A nanobody against an actinomycete SnoaL-like protein

A loop phenylalanine, with a histidine beside it, was the landmark of this site on a SnoaL-like domain-containing protein from Actinomycetes. The binder was a nanobody, numbered here sequentially along its chain and not by an antibody scheme. All structures and effects on binding were computational predictions, and none was measured.

Target sequence: MHMSTTTDHPARLAGQASREAASGRRKDEWLALFADDACVEDPVGPSHFDPEGKGHRGLEAISRFYDMTIATTESLEFLITDSLVCGNENVTIGTIRSVVGGAQIDAEGVIIYRVNEEGKIASLRAFWEVERAMKTVRTL

Starting nanobody: QVQLQESGGGLVQAGGSLRLSCAASGNTFIYYAMGWYRQAPGKEREFVAAIFPYDITNYADSVKGRFTISRDNAKNTVYLQMNSLKPEDTAVYYCASIFTGYWGQGTQVTVSS

The two are predicted to dock like this:
């Protein structure tokens, strides 16, 4: 009998590990999940997080992204409703919940993780709308 | 990419008022959560106040009712109006762009008893 490898697929495992390390504030573990030339887009496209919308490419840029975003939150939680694997990609559907400045902000959307042959994240693309997320702000 | 410059600190007697300003440069201000933090000698930096889009605000309990955060998006400036100042409010006050990790260099507030 073949045990299903879909739940153990490298892209799904990498996405899970990324969310766990980020939520746990384990920066070195989080960075170790990425390929040397990986790109992080969060959110995808031009925004105040990425004015040109070209992404944070390479481990140095990804490290700065962590320090300027994840590290500044009081807490970070991923509320996942579904997960799909296609090819070497995992599509994670849910909400990124952040607490910062005593307020909760929910970024509802999709995160797509693509892995390389070694199971490292080559691309992380988070799709969410900044204005929509900011409308969810509430004090705790 | 974003530069933050605080101003308006100084020496004030207990019970007095000060208004701090934080001028932001760059094109990311309109959608940012902005905040004020402070650090007294020998203590860790602590949260003071934050302002979010749509003028949603939050305050540390120690300043609630005495401090008011506001902003003028046309000037890319955030303000902290500090009333009824106490000696324990003495600190270096920092402006921060929340979520993006940009900090100003700080402005000293000293409240004499």
């Amino acid at each position: 009998m073949h045990m299903s490898t879909t739940t153990d697929h490298p892209a799904r495992l990498a996405g899970q590990a990324s969310r766990e390390a980020a939520s746990g504030r384990r920066k070195d573990e989080w960075l170790a999940l990425f390929a040397d030339d990986a790109c992080v887009e969060d959110p995808v496209g031009p925004s105040h997080f990425d004015p040109e919308g070209k992404g944070h490419r390479g481990l140095e840029a990804i490290s700065r992204f962590y320090d300027m975003t994840i590290a500044t939150t009081e807490s970070l939680e991923f509320l996942i409703t579904d997960s799909l694997v296609c090819g070497n990609e995992n599509v994670t559907i849910g909400t990124i919940r952040s607490v910062v400045g005593g307020a909760q902000i929910d970024a509802e959307g999709v995160i797509i993780y693509r892995v390389n042959e070694e199971g490292k994240i080559a691309s992380l693309r988070a799709f969410w709308e900044v204005e929509r997320a900011m409308k969810t702000v509430r004090t705790l | 990419q974003v530069q933050l410059q605080e101003s308006g600190g100084g020496l004030v007697q207990a019970g007095g008022s000060l208004r701090l300003s934080c001028a932001a440069s760059g094109n990311t201000f309109i959608y940012y959560a902005m905040g004020w933090y402070r650090q007294a000698p020998g203590k860790e930096r602590e949260f003071v106040a934050a302002i979010f889009p749509y003028d949603i605000t939050n305050y540390a309990d120690s300043v609630k009712g005495r401090f008011t955060i506001s902003r003028d998006n046309a000037k890319n400036t955030v303000y902290l109006q500090m009333n009824s100042l106490k000696p324990e409010d003495t600190a270096v006050y920092y402006c921060a762009s929340i979520f993006t990790g940009y900090w100003g260099q700080g402005t000293q507030v000293t409240v004499s008893s």

In the starting model, the binder's CDR1 lay against target His48. CDR2 covered target Ala103, Ile105 and the stretch from Met134 to Thr139. In CDR3, Phe99 sat among target Phe49, Ser98, Val100 and Ile105, while the backbone after it hydrogen bonded to that of target Met68. Each variant was made from, and compared with, the best design so far, called the parent.

When p.Tyr31Phe and p.Tyr32Ile were made in CDR1, the binder was predicted to bind the target worse. Tyr31 had only grazed target His48, whereas Tyr32 had packed against it. The variant could not be placed reliably on the target. Trading the ring at 32 for a short, branched side chain may have weakened that packing, but the two replacements were not separated.

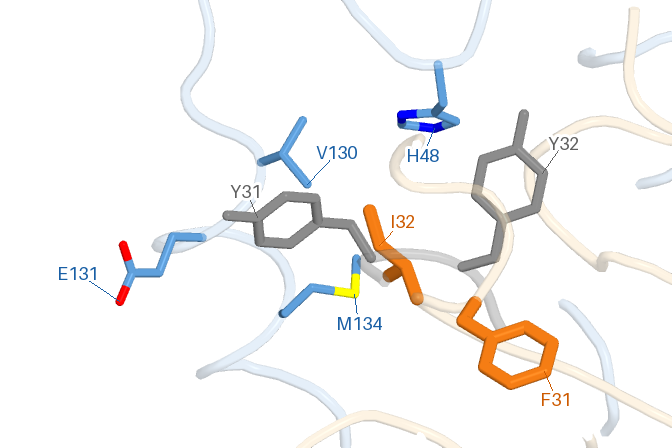
Replacements p.Tyr32Ile and p.Tyr31Phe near target His48, Val130, Glu131 and Met134, with old side chains gray, new ones orange and target residues blue. Each close-up shows one of several predicted models, with close polar atoms joined by dashes; a bond that most other predictions lack is treated as absent in the text.

With p.Pro53Gln, p.Asn58Thr and p.Phe99Gln applied, predicted binding was reduced. No dependable pose emerged. In the parent, Pro53 had rested on target Met134, Asn58 had hydrogen bonded to the backbone of target Gly101, and Phe99 had occupied a largely hydrophobic pocket. A polar glutamine seemed a poor match for that pocket, although either CDR2 replacement could have contributed.

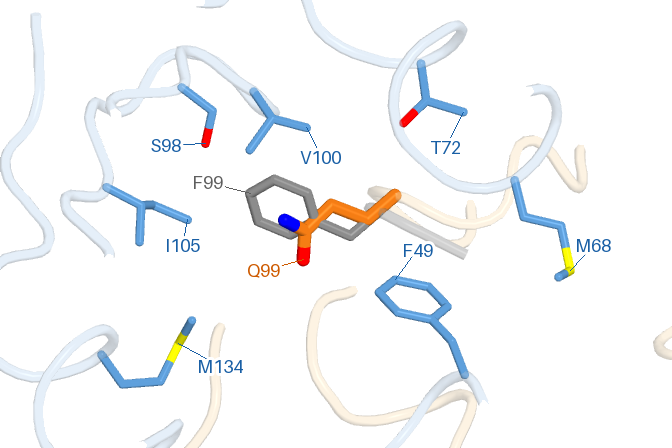
Replacement p.Phe99Gln among target Phe49, Ser98, Val100 and Ile105.

For p.Tyr32Phe and p.Phe99Trp, the model expected binding to rise. Phe32 kept target His48 and added Val130 and Met134, nonpolar neighbors suited to a ring without a hydroxyl. Trp99 kept the old pocket contacts, reached target Trp128 and Met134, and hydrogen bonded to Ser98. The larger indole apparently filled the pocket more completely. Both replacements were carried forward, with their separate shares unknown.

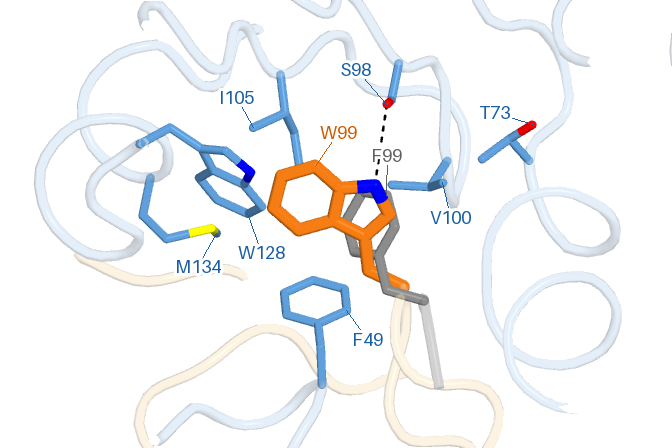
Replacement p.Phe99Trp with target Phe49, Ser98, Val100, Ile105, Trp128 and Met134.

Predicted affinity following p.Phe32Leu, p.Trp99Phe and p.Gly101Pro decreased sharply relative to the parent. The complex was too uncertain to read. Both aromatic residues had become smaller, and binder Gly101 had formed a backbone hydrogen bond with target Met68. Proline lacks an amide hydrogen and restricts the backbone, so it may have disrupted this pairing in CDR3.

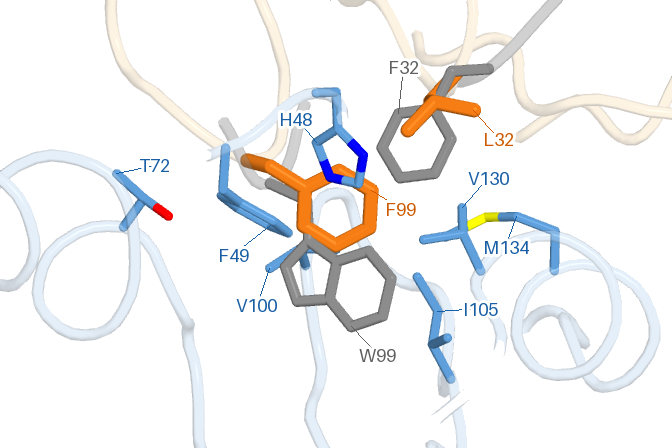
Replacements p.Trp99Phe and p.Phe32Leu near target His48, Phe49, Val100, Ile105 and Met134.

Given p.Phe32Ile and p.Gly101Asn, the binder was expected to bind less well. Ile32 held no consistent contact where the ring had met target His48, Val130 and Met134. Asn101 lay against target Met68 and Thr72 but lacked glycine's backbone hydrogen bond, and Trp99 lost touch with target Ser98. The new side-chain packing apparently did not make up for these losses.

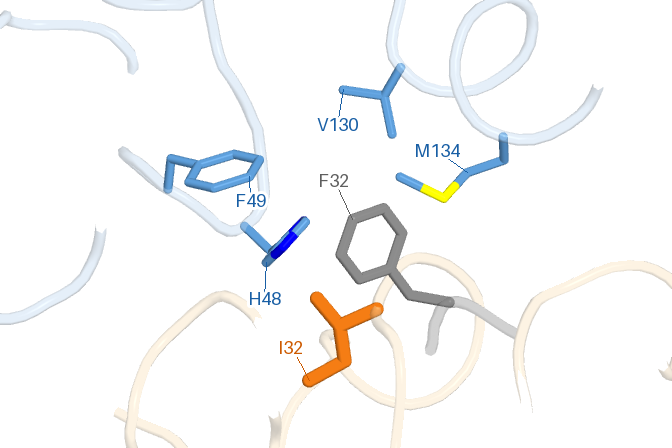
Replacement p.Phe32Ile beside target His48, Phe49, Val130 and Met134.

With p.Tyr54Asn and p.Gly101Phe in place, modelled binding was greatly reduced. No trustworthy arrangement was found. Tyr54 in CDR2 had leaned on target Lys135, and asparagine offered much less surface for that. A phenyl ring at binder position 101 may also have crowded the target helix bearing Met68, which glycine had approached closely.

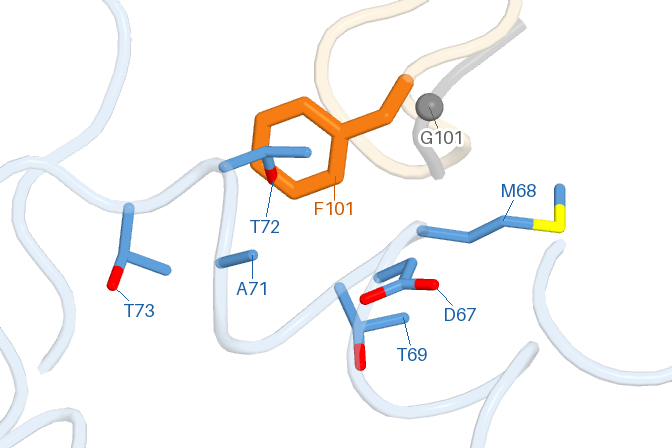
Replacement p.Gly101Phe, with the variant laid onto the parent's pose, near target Met68, Thr69 and Thr72.

For p.Ile56Leu and p.Thr100Val, the model expected binding to hold. Leu56 kept target Val137 and extended to Arg138 and Thr139, while Trp99 picked up target Ala133. The binder's new Val100 met target His48 and Phe49 just as the similarly shaped threonine had in the parent, suggesting that the hydroxyl mattered little. The added contacts brought no clear predicted gain, and the parent was retained.

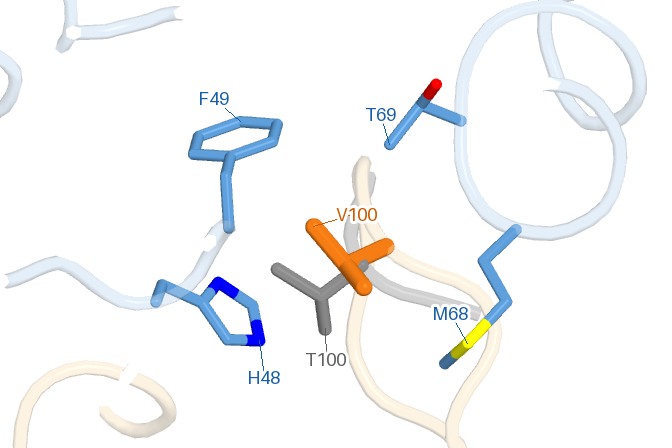
Replacement p.Thr100Val beside target His48, Phe49, Met68 and Thr69.

Computed affinity after p.Phe32Trp and p.Asn58Asp fell far below the parent's. The binder had no credible placement. Tryptophan may have been too large for the space by target His48, Val130 and Met134. Asn58 had bonded to the backbone of target Gly101, and aspartate could not donate a hydrogen bond as the amide could. Either replacement might have been responsible.

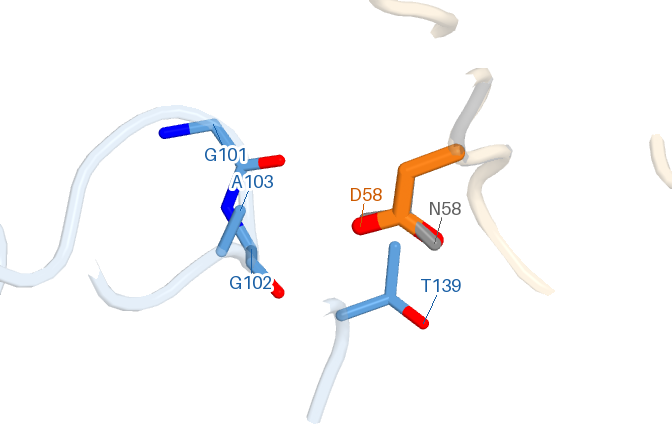
Replacement p.Asn58Asp, with the variant laid onto the parent's pose, near target Gly101, Gly102, Ala103 and Thr139.

When p.Phe32Leu and p.Thr57Leu were made, the binder was predicted to bind better. Leu32 kept target His48 but gave up Val130 and Met134, and Leu57 in CDR2 merely brushed target Thr139, as threonine had. The contacts did not explain the gain. It did show that position 32 could do without a ring in this setting, and the variant became the parent.

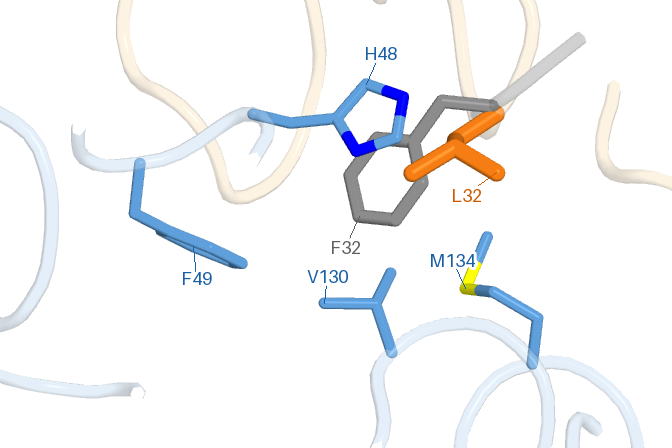
Replacement p.Phe32Leu near target His48, Phe49, Val130 and Met134.

With p.Phe29Leu and p.Asn58Leu applied, expected binding was reduced. The binder shifted on the target. Leu29 in CDR1 met target Phe49 and Met68, where phenylalanine had only skimmed His48. Leu58 lay on target Val137 and Arg138, losing asparagine's Thr139 contact and its bond to the Gly101 backbone, which binder Tyr37 now engaged. Binder Phe47 moved from target Gly101 to Thr139, Tyr54 left target Lys135, and Trp99 lost its bond to target Ser98. Asn58 may therefore have helped fix the original orientation.

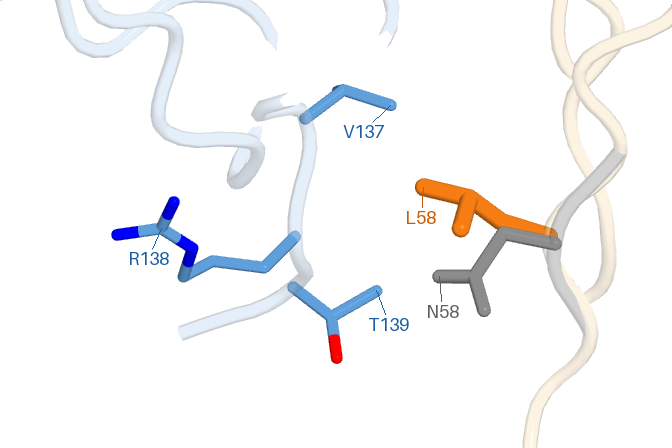
Replacement p.Asn58Leu, with the old binder laid onto the new pose, near target Val137, Arg138 and Thr139.

For p.Tyr31Asp, p.Leu32Phe and p.Ile56Val, the model expected binding to rise. The restored Phe32 spanned target His48, Phe49, Val130 and Met134, where leucine had reached only His48. Asp31 lightly touched target His48, where tyrosine had made no lasting contact, and Val56 kept target Val137. Tyr54 gained a hydrogen bond to target Glu131, while Trp99 lost its own to target Ser98. The broader ring packing was a plausible contributor, though not isolated. All three replacements were carried forward.

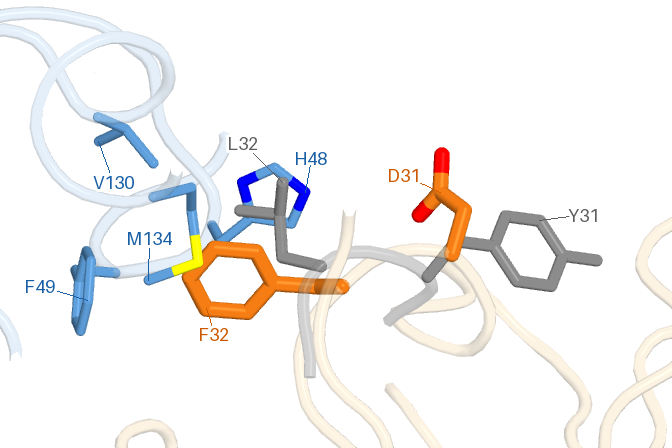
Replacements p.Leu32Phe and p.Tyr31Asp beside target His48, Phe49, Val130 and Met134.

Predicted affinity following p.Phe29Tyr and p.Phe52Tyr decreased steeply. Tyr29 packed against target His48 as before. In CDR2, Phe52 had nestled among target Val100, Gly101, Ala103, Ile105 and Val137. Tyr52 hydrogen bonded to the backbone of target Val100 and Gly101 but lost Ile105, and Val56 came away from target Val137. Satisfying the hydroxyl probably drew the ring out of its hydrophobic seat, although the replacement at 29 could not be excluded as a cause.

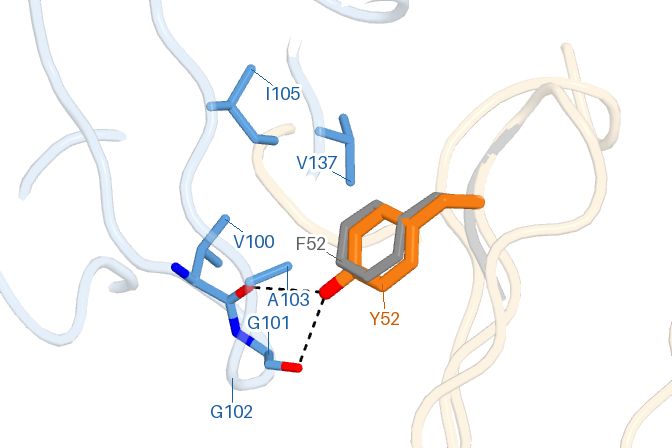
Replacement p.Phe52Tyr among target Val100, Gly101, Ala103, Ile105 and Val137.

Given p.Phe52Leu and p.Trp99Tyr, the binder was expected to bind far worse. Its position on the target became uncertain. Both original rings had packed against target Val100 and Ile105, so the replacements shrank neighboring parts of one hydrophobic core. Leucine lacked the flat face of phenylalanine, and tyrosine may have put a hydroxyl where the indole had met nonpolar surface.

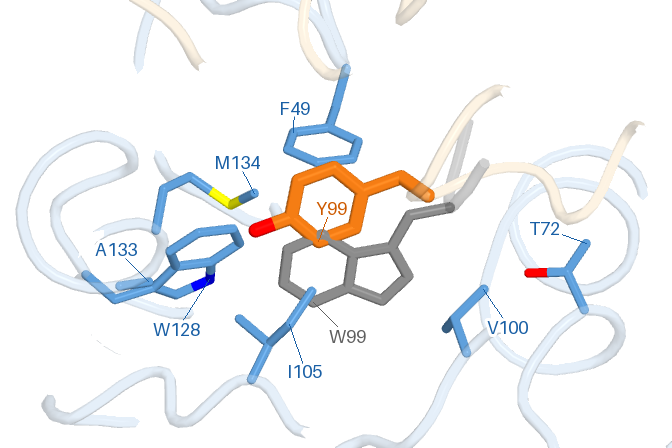
Replacement p.Trp99Tyr near target Phe49, Val100, Ile105, Trp128 and Met134.

With p.Phe29Tyr, p.Phe32Ser and p.Gly101Asn introduced, computed binding was reduced. Tyr29 added packing on target Ser47 and Pro51 and a hydrogen bond to the Ser47 backbone. Ser32, however, kept only target His48, and Asn101 scarcely reached target Thr72 and lacked the bond to Met68. Tyr54 exchanged target Glu131 and Lys135 for Val130, and Trp99 left target Ser98. The new peripheral contacts apparently could not offset the lost packing and hydrogen bonds.

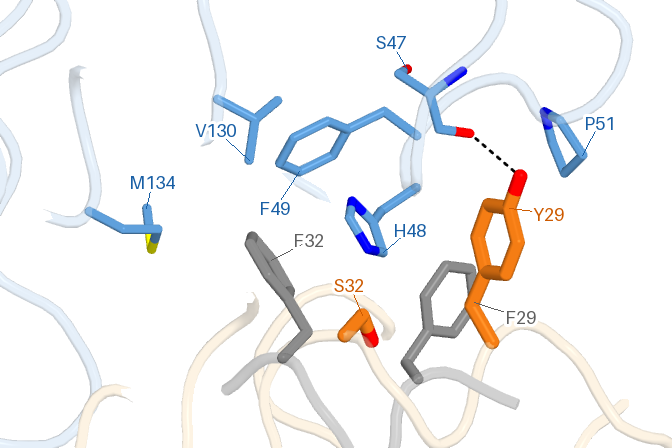
Replacements p.Phe32Ser and p.Phe29Tyr near target Ser47, His48, Phe49, Pro51, Val130 and Met134.

For p.Trp99Phe and p.Thr100Pro, the model expected binding to fall markedly. Phe99 kept target Phe49 and Val100 and gained Thr69, but no longer reached Ser98, Ile105, Trp128 or Met134. Pro100 retained target His48 and Phe49 and added Met68, while Asn58 lost a hydrogen bond to the backbone of target Gly102. The smaller ring probably left the pocket underfilled, and proline may have altered how CDR3 presented it.

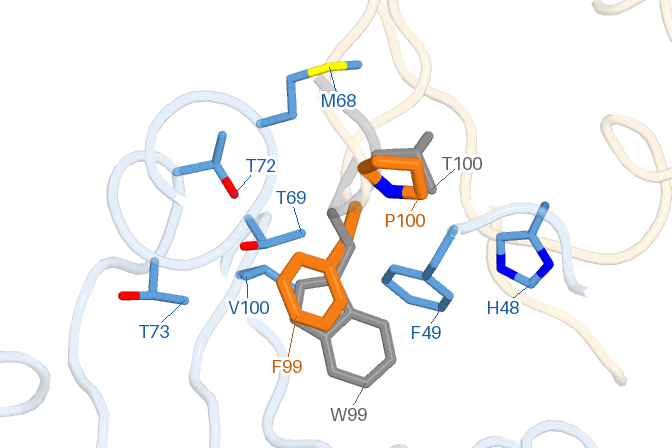
Replacements p.Trp99Phe and p.Thr100Pro near target His48, Phe49, Met68, Thr69 and Val100.

The best design overall carried p.Tyr31Asp, p.Tyr32Phe, p.Ile56Val, p.Thr57Leu and p.Phe99Trp. It was predicted to bind far better than the starting nanobody, with a confidently modelled interface.

Final nanobody: QVQLQESGGGLVQAGGSLRLSCAASGNTFIDFAMGWYRQAPGKEREFVAAIFPYDVLNYADSVKGRFTISRDNAKNTVYLQMNSLKPEDTAVYYCASIWTGYWGQGTQVTVSS

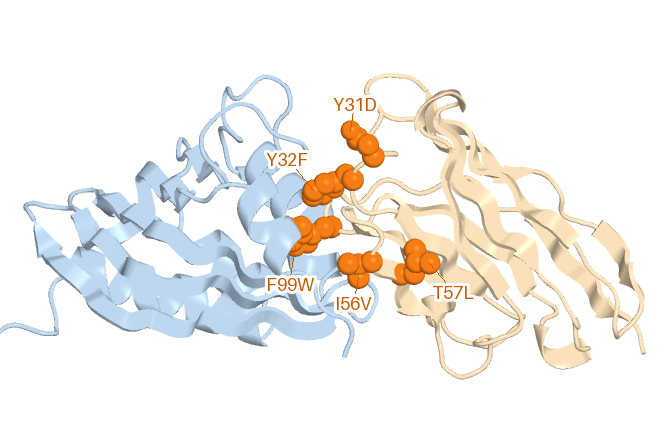
The whole final complex, with the target pale blue, the binder pale orange and side chains that differ from the start shown as orange spheres.

The predictions favored an aromatic core on the binder: tryptophan at 99 in the pocket lined by target Phe49, Val100, Ile105, Trp128 and Met134, and phenylalanine at 52 against target Ala103, Ile105 and Val137. Trp99's hydrogen bond to target Ser98 appeared dispensable. At binder position 32, phenylalanine gave the broadest packing between target His48 and Met134, though leucine was also viable.

Around that core, the predictions favored keeping binder Asn58 to bond with the target's Gly101 and Gly102 backbone, binder Gly101 to pair with target Met68, and binder Tyr54 beside target Glu131 and Lys135. Position 56 accepted several aliphatic side chains, and position 100 accepted threonine or valine. Asp31 and Leu57 came with improved variants but had no clear contact role.

The choices to avoid were smaller or more polar residues at 99, tyrosine or leucine at 52, isoleucine, serine or tryptophan at 32, proline at 100, and departures from Asn58 or Gly101 in the binder. Every variant combined replacements, so these remained inferences. Across them, the predictions favored well-filled hydrophobic pockets and intact backbone pairing over extra contacts at the rim.